Scientist: The target is a cyanovirin-N domain-containing protein from leotiomyceta: MHLSTILTALTLASSVSAGFANSCSNCRLIINKAVAGYMVCDCKRTDGSTNTNADIHLGRCFGNNNGDLVPQLDGNFVHSCTVDALSPAAEHAWFLSVGCPRNDGSRHSYAVNLNAVGDISNNNGNLQCYGVN

The starting binder is a nanobody: DVQLVESGGGVVQPGGSLRLSCVASGYTNDFDDMGWYRQAPGKEREKVAHIILGIFTLYADSAKGRFTISRDESKNTVYLQMNSLRPEDTAAYYCRALDERSFRDYWGQGTLVTVSS

Structure prediction before any mutation:
Amino acid sequence: MHLSTILTALTLASSVSAGFANSCSNCRLIINKAVAGYMVCDCKRTDGSTNTNADIHLGRCFGNNNGDLVPQLDGNFVHSCTVDALSPAAEHAWFLSVGCPRNDGSRHSYAVNLNAVGDISNNNGNLQCYGVN
Amino acid sequence: DVQLVESGGGVVQPGGSLRLSCVASGYTNDFDDMGWYRQAPGKEREKVAHIILGIFTLYADSAKGRFTISRDESKNTVYLQMNSLRPEDTAAYYCRALDERSFRDYWGQGTLVTVSS
């Protein structure tokens, strides 16, 4: 059987913003085929309490550029891409597995560390990117 | 021209209940995500509850167990049933609708909820 190469291209466009995963945990996708692209986490507030249902539509944070998931305000990557899994890795890493079409009709399946790319942050228990939720 | 109009706010004693309504007009397609945000004096606006595709509900911790969001089958109206109200629920409550295709947000003017003894 042909092995699909999962290419984890972690090219460091250094995001200088503190990622959401420094203060959010237990992140999960809403895995219902009627709702795609929503991520929910437990996010700390500045008063020490935790919002256990902080959510964001990841389509507000990323677009699809010829098969690659790129940071883009309201890029709506879920319009064309599948969202396949969200997986924790080493502390403060959350890998989103996606399948995105290229312009030539092929699909690019790979994973991206949401804490390293995009402008996703926790503002007092509320997830946001580019200042929107 | 999409318009969202909230109603149902008012003054209520602690432990009381209110039902907020938000009627959408000028929109011919369903909104994918409708919900309620609130802003108390001196605080940032926070998401309270939203309903996605009319079926999947998400609540902030502060609302879970006390508030219930629902949407009518005509898809033009969303409700927030608020029970066991507390003084800290005092805020302006705003309806928000999101069209996922364009990610255009639509906001109501707000309805004031005051919980005081």

Where do they meet?

Colleague: Numbering runs sequentially along each chain, without an antibody scheme. The binder's CDR2 covers target I30, V35, Y38 and D55, while CDR3 lies across target H57, G59, R60, D74 and N76. CDR1 reaches target Y38, and the framework makes polar contacts, including with target D55 and N133. All outcomes here are computed from predicted structures, with nothing measured.

Scientist: What happens with I55F+F56W in CDR2?

Colleague: The pair is predicted to be harmless, with no gain. Position 55, previously without a steady partner, now rests against target N32. W56 keeps the contacts with target I30 and V35 and also reaches N32. The starting design remains the parent, the best so far, on which each candidate is built.

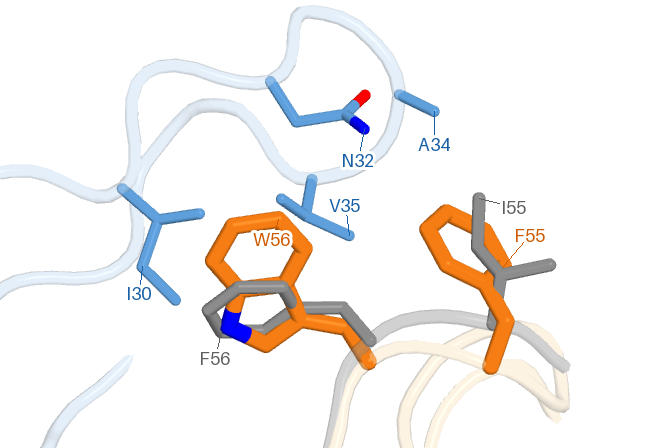
I55F+F56W near target I30, N32, A34 and V35, with old side chains gray, new ones orange and target residues blue. These views use one predicted model apiece and draw its polar contacts as dashes; the text goes by what most predictions agree on, which may be fewer bonds.

Scientist: And Y59F, further along CDR2?

Colleague: The predicted effect is neutral, so the parent stays. A backbone hydrogen bond to target N53 fades to a glancing contact, suggesting that neither this bond nor the tyrosine hydroxyl contributes much.

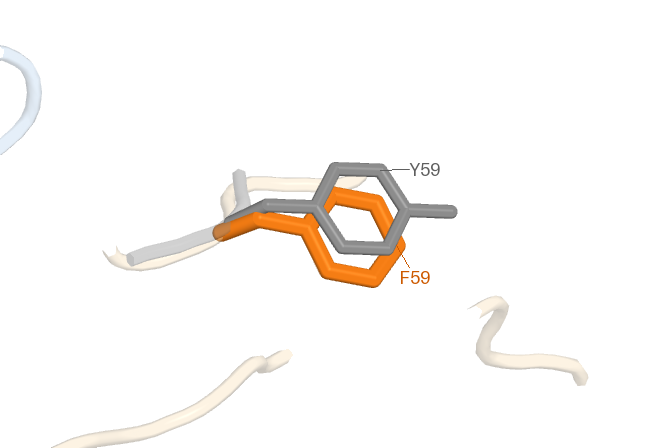
Y59F, with no target residue close enough to draw.

Scientist: What about F103M in CDR3?

Colleague: It is predicted to be helpful and joins the parent. Methionine covers the same target residues as phenylalanine: H57, G59, R60, D74 and N76. Its flexible chain may fit them more comfortably. Hydrogen bonds also appear from the binder's R101 backbone to target N76, and from binder Y37 to target N133's backbone.

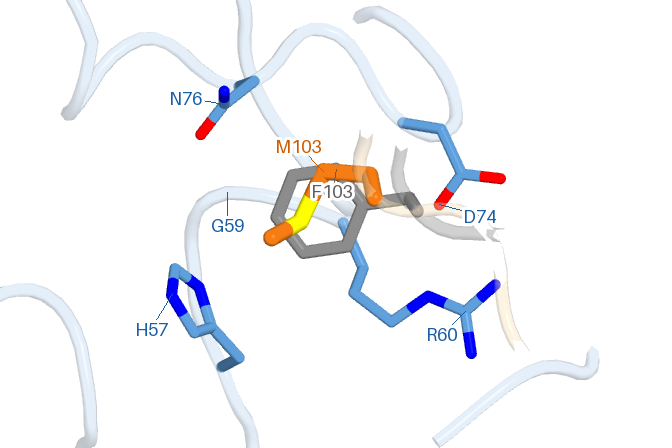
F103M among target H57, G59, R60, D74 and N76.

Scientist: How does L58Y fare in CDR2?

Colleague: It is computed to be strongly unfavorable. Leucine lies against target D55, whereas tyrosine hydrogen-bonds to target N126 instead. Binder Y37 and K47 each lose a bond to target N133, so the larger ring may disturb the neighboring framework contacts.

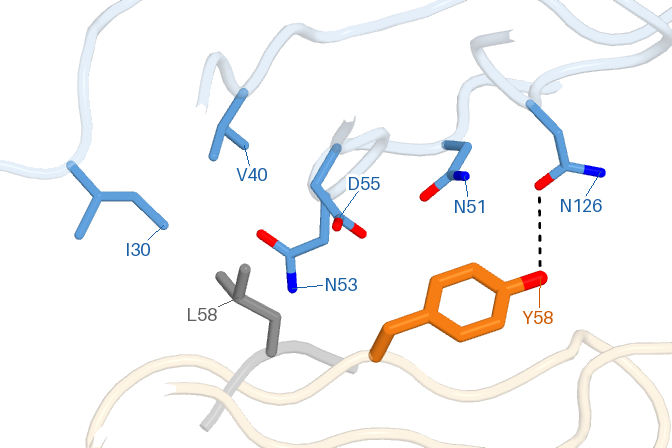
L58Y with target N53, D55 and N126.

Scientist: And proline there, L58P?

Colleague: The predicted effect is strongly negative too. Packing moves from target D55 to N53, and binder H50 stops packing against D55 as well. Proline restricts the backbone and lacks an amide hydrogen, which could distort this stretch.

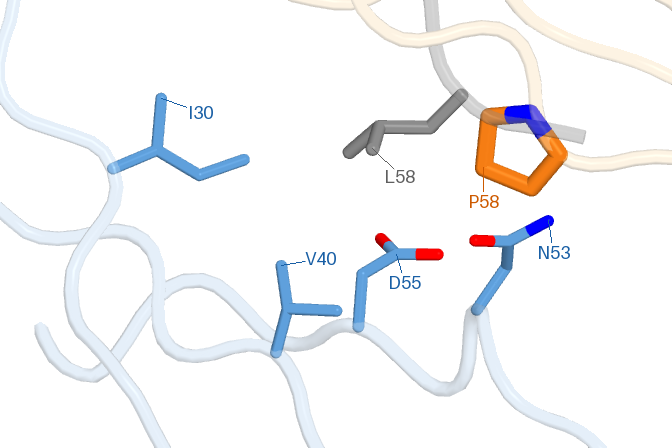
L58P beside target I30, V40, N53 and D55.

Scientist: What does D105R do in CDR3?

Colleague: This mutation is predicted to be harmful. Aspartate forms a salt bridge with target R60. Arginine still touches that residue but puts two positive charges together, probably replacing attraction with repulsion.

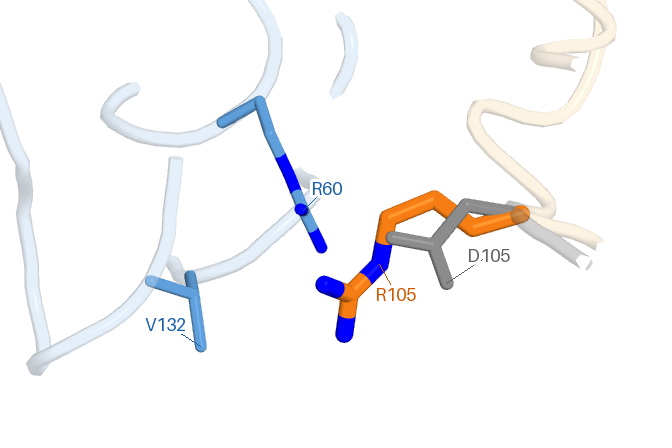
D105R near target R60 and V132.

Scientist: Suppose a candidate combines L58Y+R96H?

Colleague: It is computed to be unfavorable. Y58 again trades target D55 for N126. In CDR3, H96 loses both arginine's proximity to positively charged target R60 and its hydrogen bond to target N133's backbone. The binder shifts, and its K47 loses the salt bridge to target D55. The setback is smaller than with L58Y alone, for reasons the contacts leave unclear.

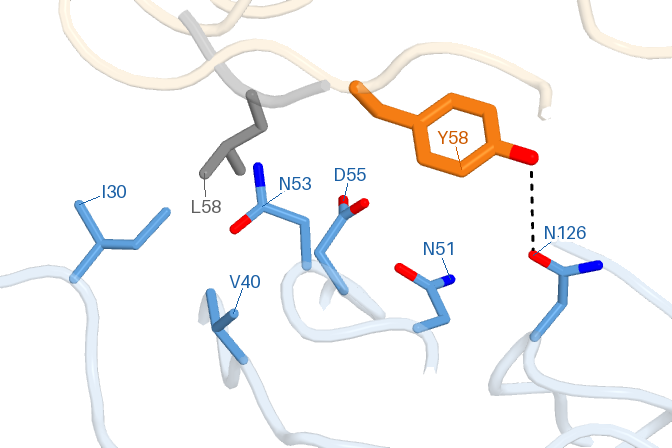
The L58Y part of the pair, with target N53, D55 and N126.

Scientist: How about L98I in CDR3?

Colleague: The predicted effect is negative. Leucine only brushes target Y38 and H57, and isoleucine brushes just Y38. That hardly explains the result, though binder Y37 also loses its bonds to target N133. Branching nearer the backbone may unsettle the loop.

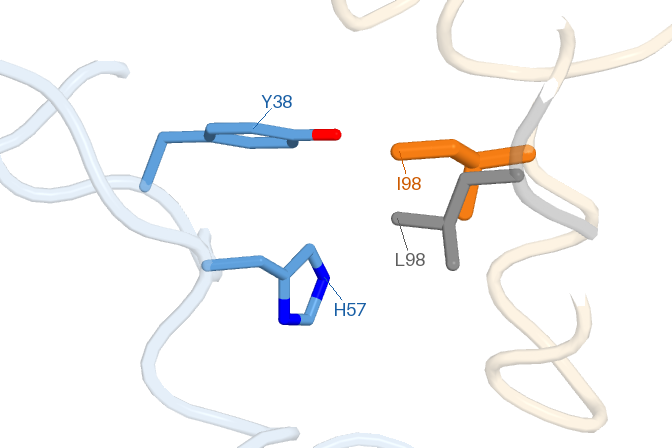
L98I beside target Y38 and H57.

Scientist: Back at position 103, what comes of M103Y?

Colleague: It is predicted to be very harmful. Tyrosine keeps methionine's packing partners and adds hydrogen bonds to target H57 and N76, but the two bonds that arrive with F103M disappear. Since methionine outperforms both aromatic residues, this patch seems to prefer flexibility to a rigid ring.

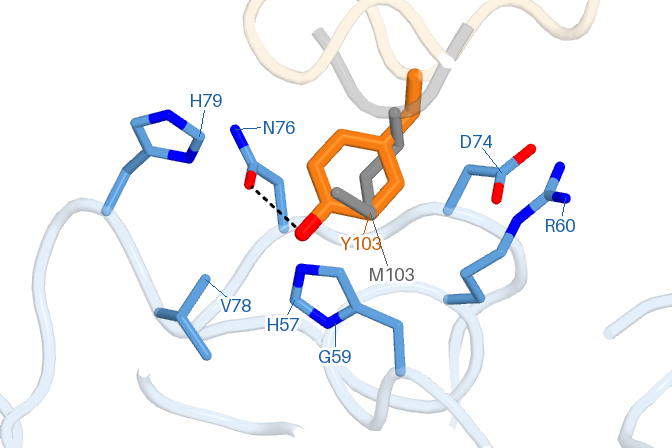
M103Y among target H57, G59, R60, D74 and N76.

Scientist: And next door, S102G?

Colleague: That is predicted to be harmless, but it isn't carried forward. Serine grazes target N76, while glycine has no lasting contact. Binder R101 loses its backbone bond to N76, so that bond alone probably doesn't explain methionine's advantage.

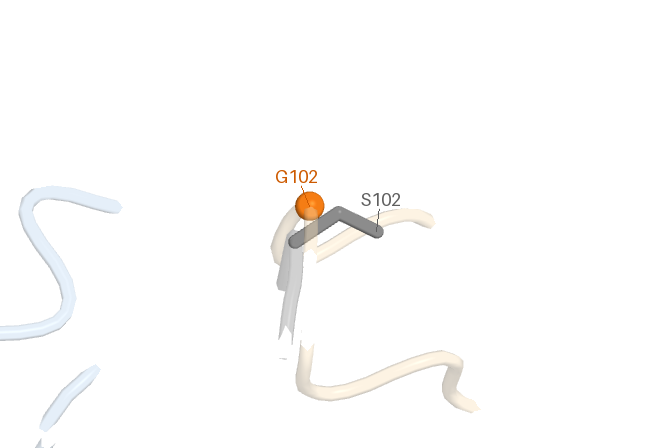
S102G, with no target residue near enough to show.

Scientist: What about D105Q?

Colleague: It is computed to be unfavorable. The salt bridge to target R60 becomes a hydrogen bond from a neutral side chain. Taken with D105R, this suggests that the negative charge itself matters.

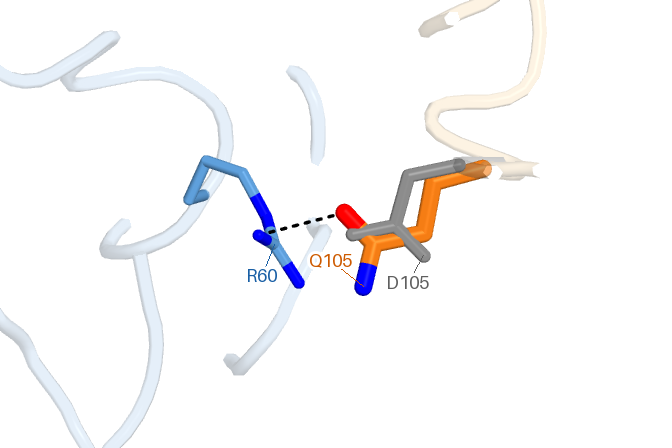
D105Q beside target R60.

Scientist: What does R96F do by itself?

Colleague: Its predicted effect is negative. Phenylalanine removes the positive charge near target R60, but gives up the bond to target N133's backbone and finds no steady partner. Arginine's polar contact may be worth more than its repulsion costs.

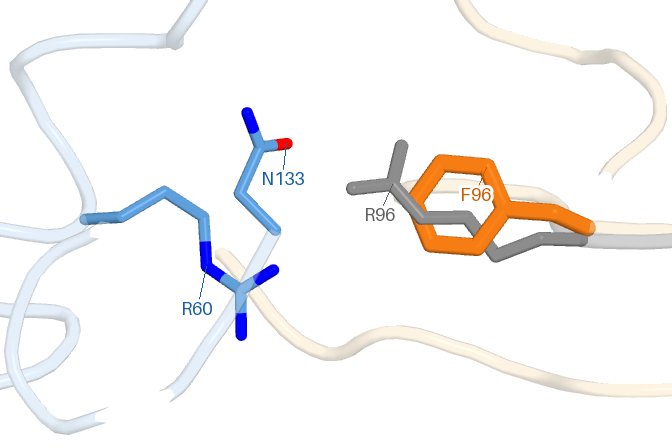
R96F near target R60 and N133.

Scientist: How does L58W compare with the parent?

Colleague: It is computed to be highly unfavorable. Leucine's packing against target D55 gives way to faint contacts with target N51, N53, D55 and N126. The binder changes position and loses its K47 salt bridge. Tryptophan is probably too bulky here.

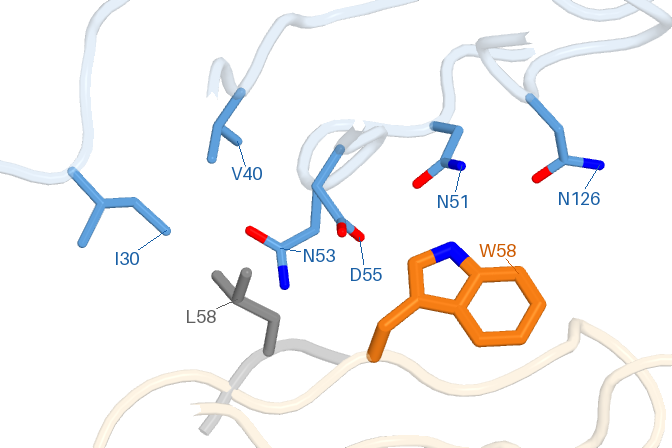
L58W with target N51, N53, D55 and N126.

Scientist: And I52M+R96D, spanning CDR2 and CDR3?

Colleague: Together they are predicted to be harmful. Position 52 keeps target Y38 and exchanges target V35 for I30 and D55. D96 loses the bond to target N133 and, despite its charge, forms no salt bridge with target R60. Neither mutation can be blamed separately.

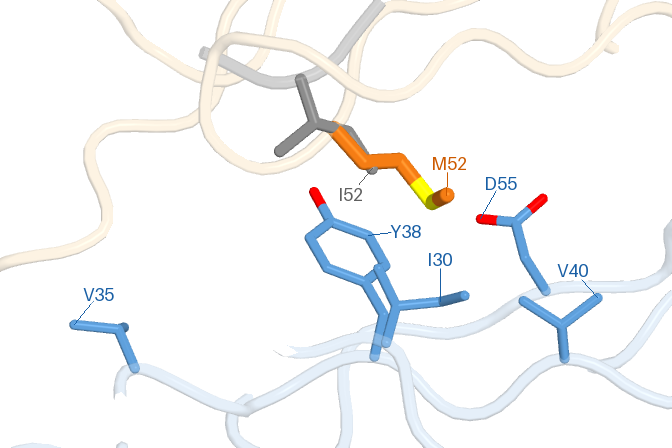
The I52M part of the pair, with target I30, V35, Y38 and D55.

Scientist: What happens with F56V in CDR2?

Colleague: The predicted effect is positive, and the parent now carries F56V+F103M. In the previous parent, phenylalanine touches target I30 and N32. Valine keeps both and adds target V35, although binder L53 loses that contact. A compact hydrophobic side chain appears sufficient for this patch.

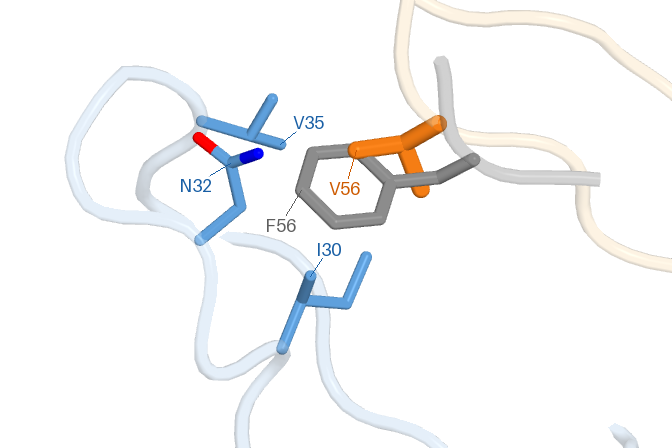
F56V against target I30, N32 and V35.

Scientist: Over in CDR1, what about D33R?

Colleague: It is predicted to be severely harmful. Aspartate's hydrogen bond to target Y38 gives way to packing, and arginine adds a salt bridge to target D55 and bonds to target N133. However, binder H50 loses its packing against target Y38 and D55, and binder V56 against target N32. Accommodating the long side chain may cost more than its contacts return.

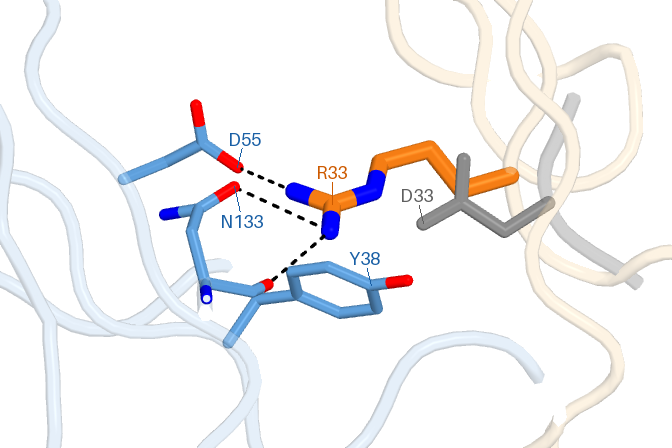
D33R with target Y38, D55 and N133.

Scientist: And the candidate D32G+D33R?

Colleague: That is computed to be favorable, and both join the parent. D32 has no steady contact, and G32 only skims target Y38. R33 again packs against Y38, pairs with target D55 and bonds to target N133's backbone, though it approaches positive target R60. Its own backbone now bonds to Y38, in place of aspartate's bond, and binder I52 gains packing against target I30 and D55. Glycine makes the difference from D33R alone, perhaps by freeing the loop to seat arginine, but its effect without arginine is unknown.

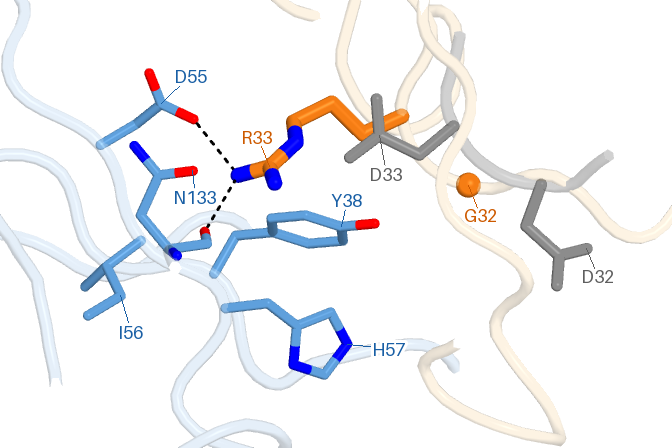
D32G+D33R near target Y38, D55, H57 and N133.

Scientist: What does I52Y+E100Y do?

Colleague: The predicted effect is strongly negative. Y52 keeps target I30 and Y38 but swaps packing against target D55 for a hydrogen bond. In CDR3, Y100 retains the backbone bond to target N76 and touches target V35, but loses glutamate's bonds to target Y38 and H57. Binder R33's backbone bond to Y38 also goes. Disrupting this network is a plausible cause, though the two mutations' shares can't be separated.

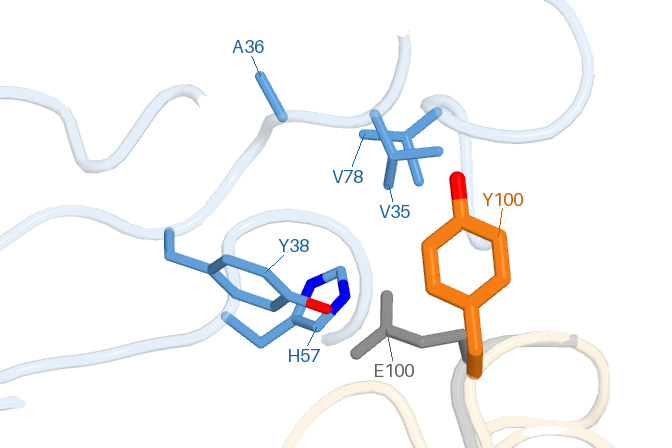
The E100Y part of the pair, with target V35, Y38 and H57.

Scientist: Which design is best overall?

Colleague: D32G+D33R+F56V+F103M, which is predicted to be far better than the start and has a confidently modelled interface: DVQLVESGGGVVQPGGSLRLSCVASGYTNDFGRMGWYRQAPGKEREKVAHIILGIVTLYADSAKGRFTISRDESKNTVYLQMNSLRPEDTAAYYCRALDERSMRDYWGQGTLVTVSS

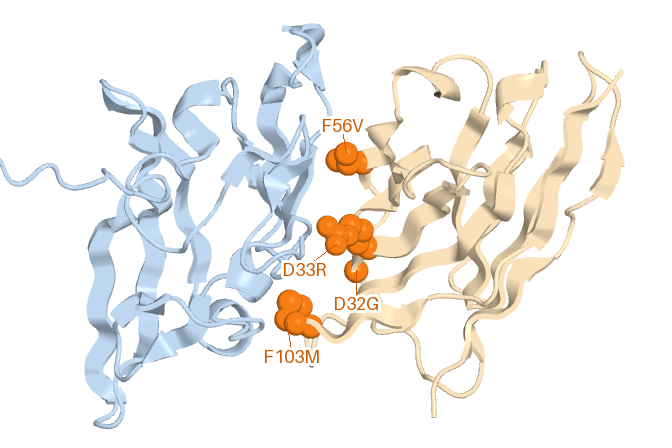
The final complex, with the target pale blue, the binder pale orange and side chains that differ from the start as orange spheres.

Scientist: So what does this target want from a binder?

Colleague: Around target I30, Y38 and D55, the predictions favor aliphatic packing from binder I52, L53, V56 and L58. At binder 58, avoid tyrosine, tryptophan and proline. They also favor binder K47, H50 and R33 around target D55, with that arginine helping only alongside G32.

Across target H57, R60 and N76, they favor a flexible methionine at binder 103 over aromatic rings, and a negative charge at binder 105. They support keeping binder L98, R96 for its bond to target N133, and, less certainly, E100 for its bonds to target Y38 and H57. Throughout, they warn against gaining a hydrogen bond at the expense of the surrounding fit.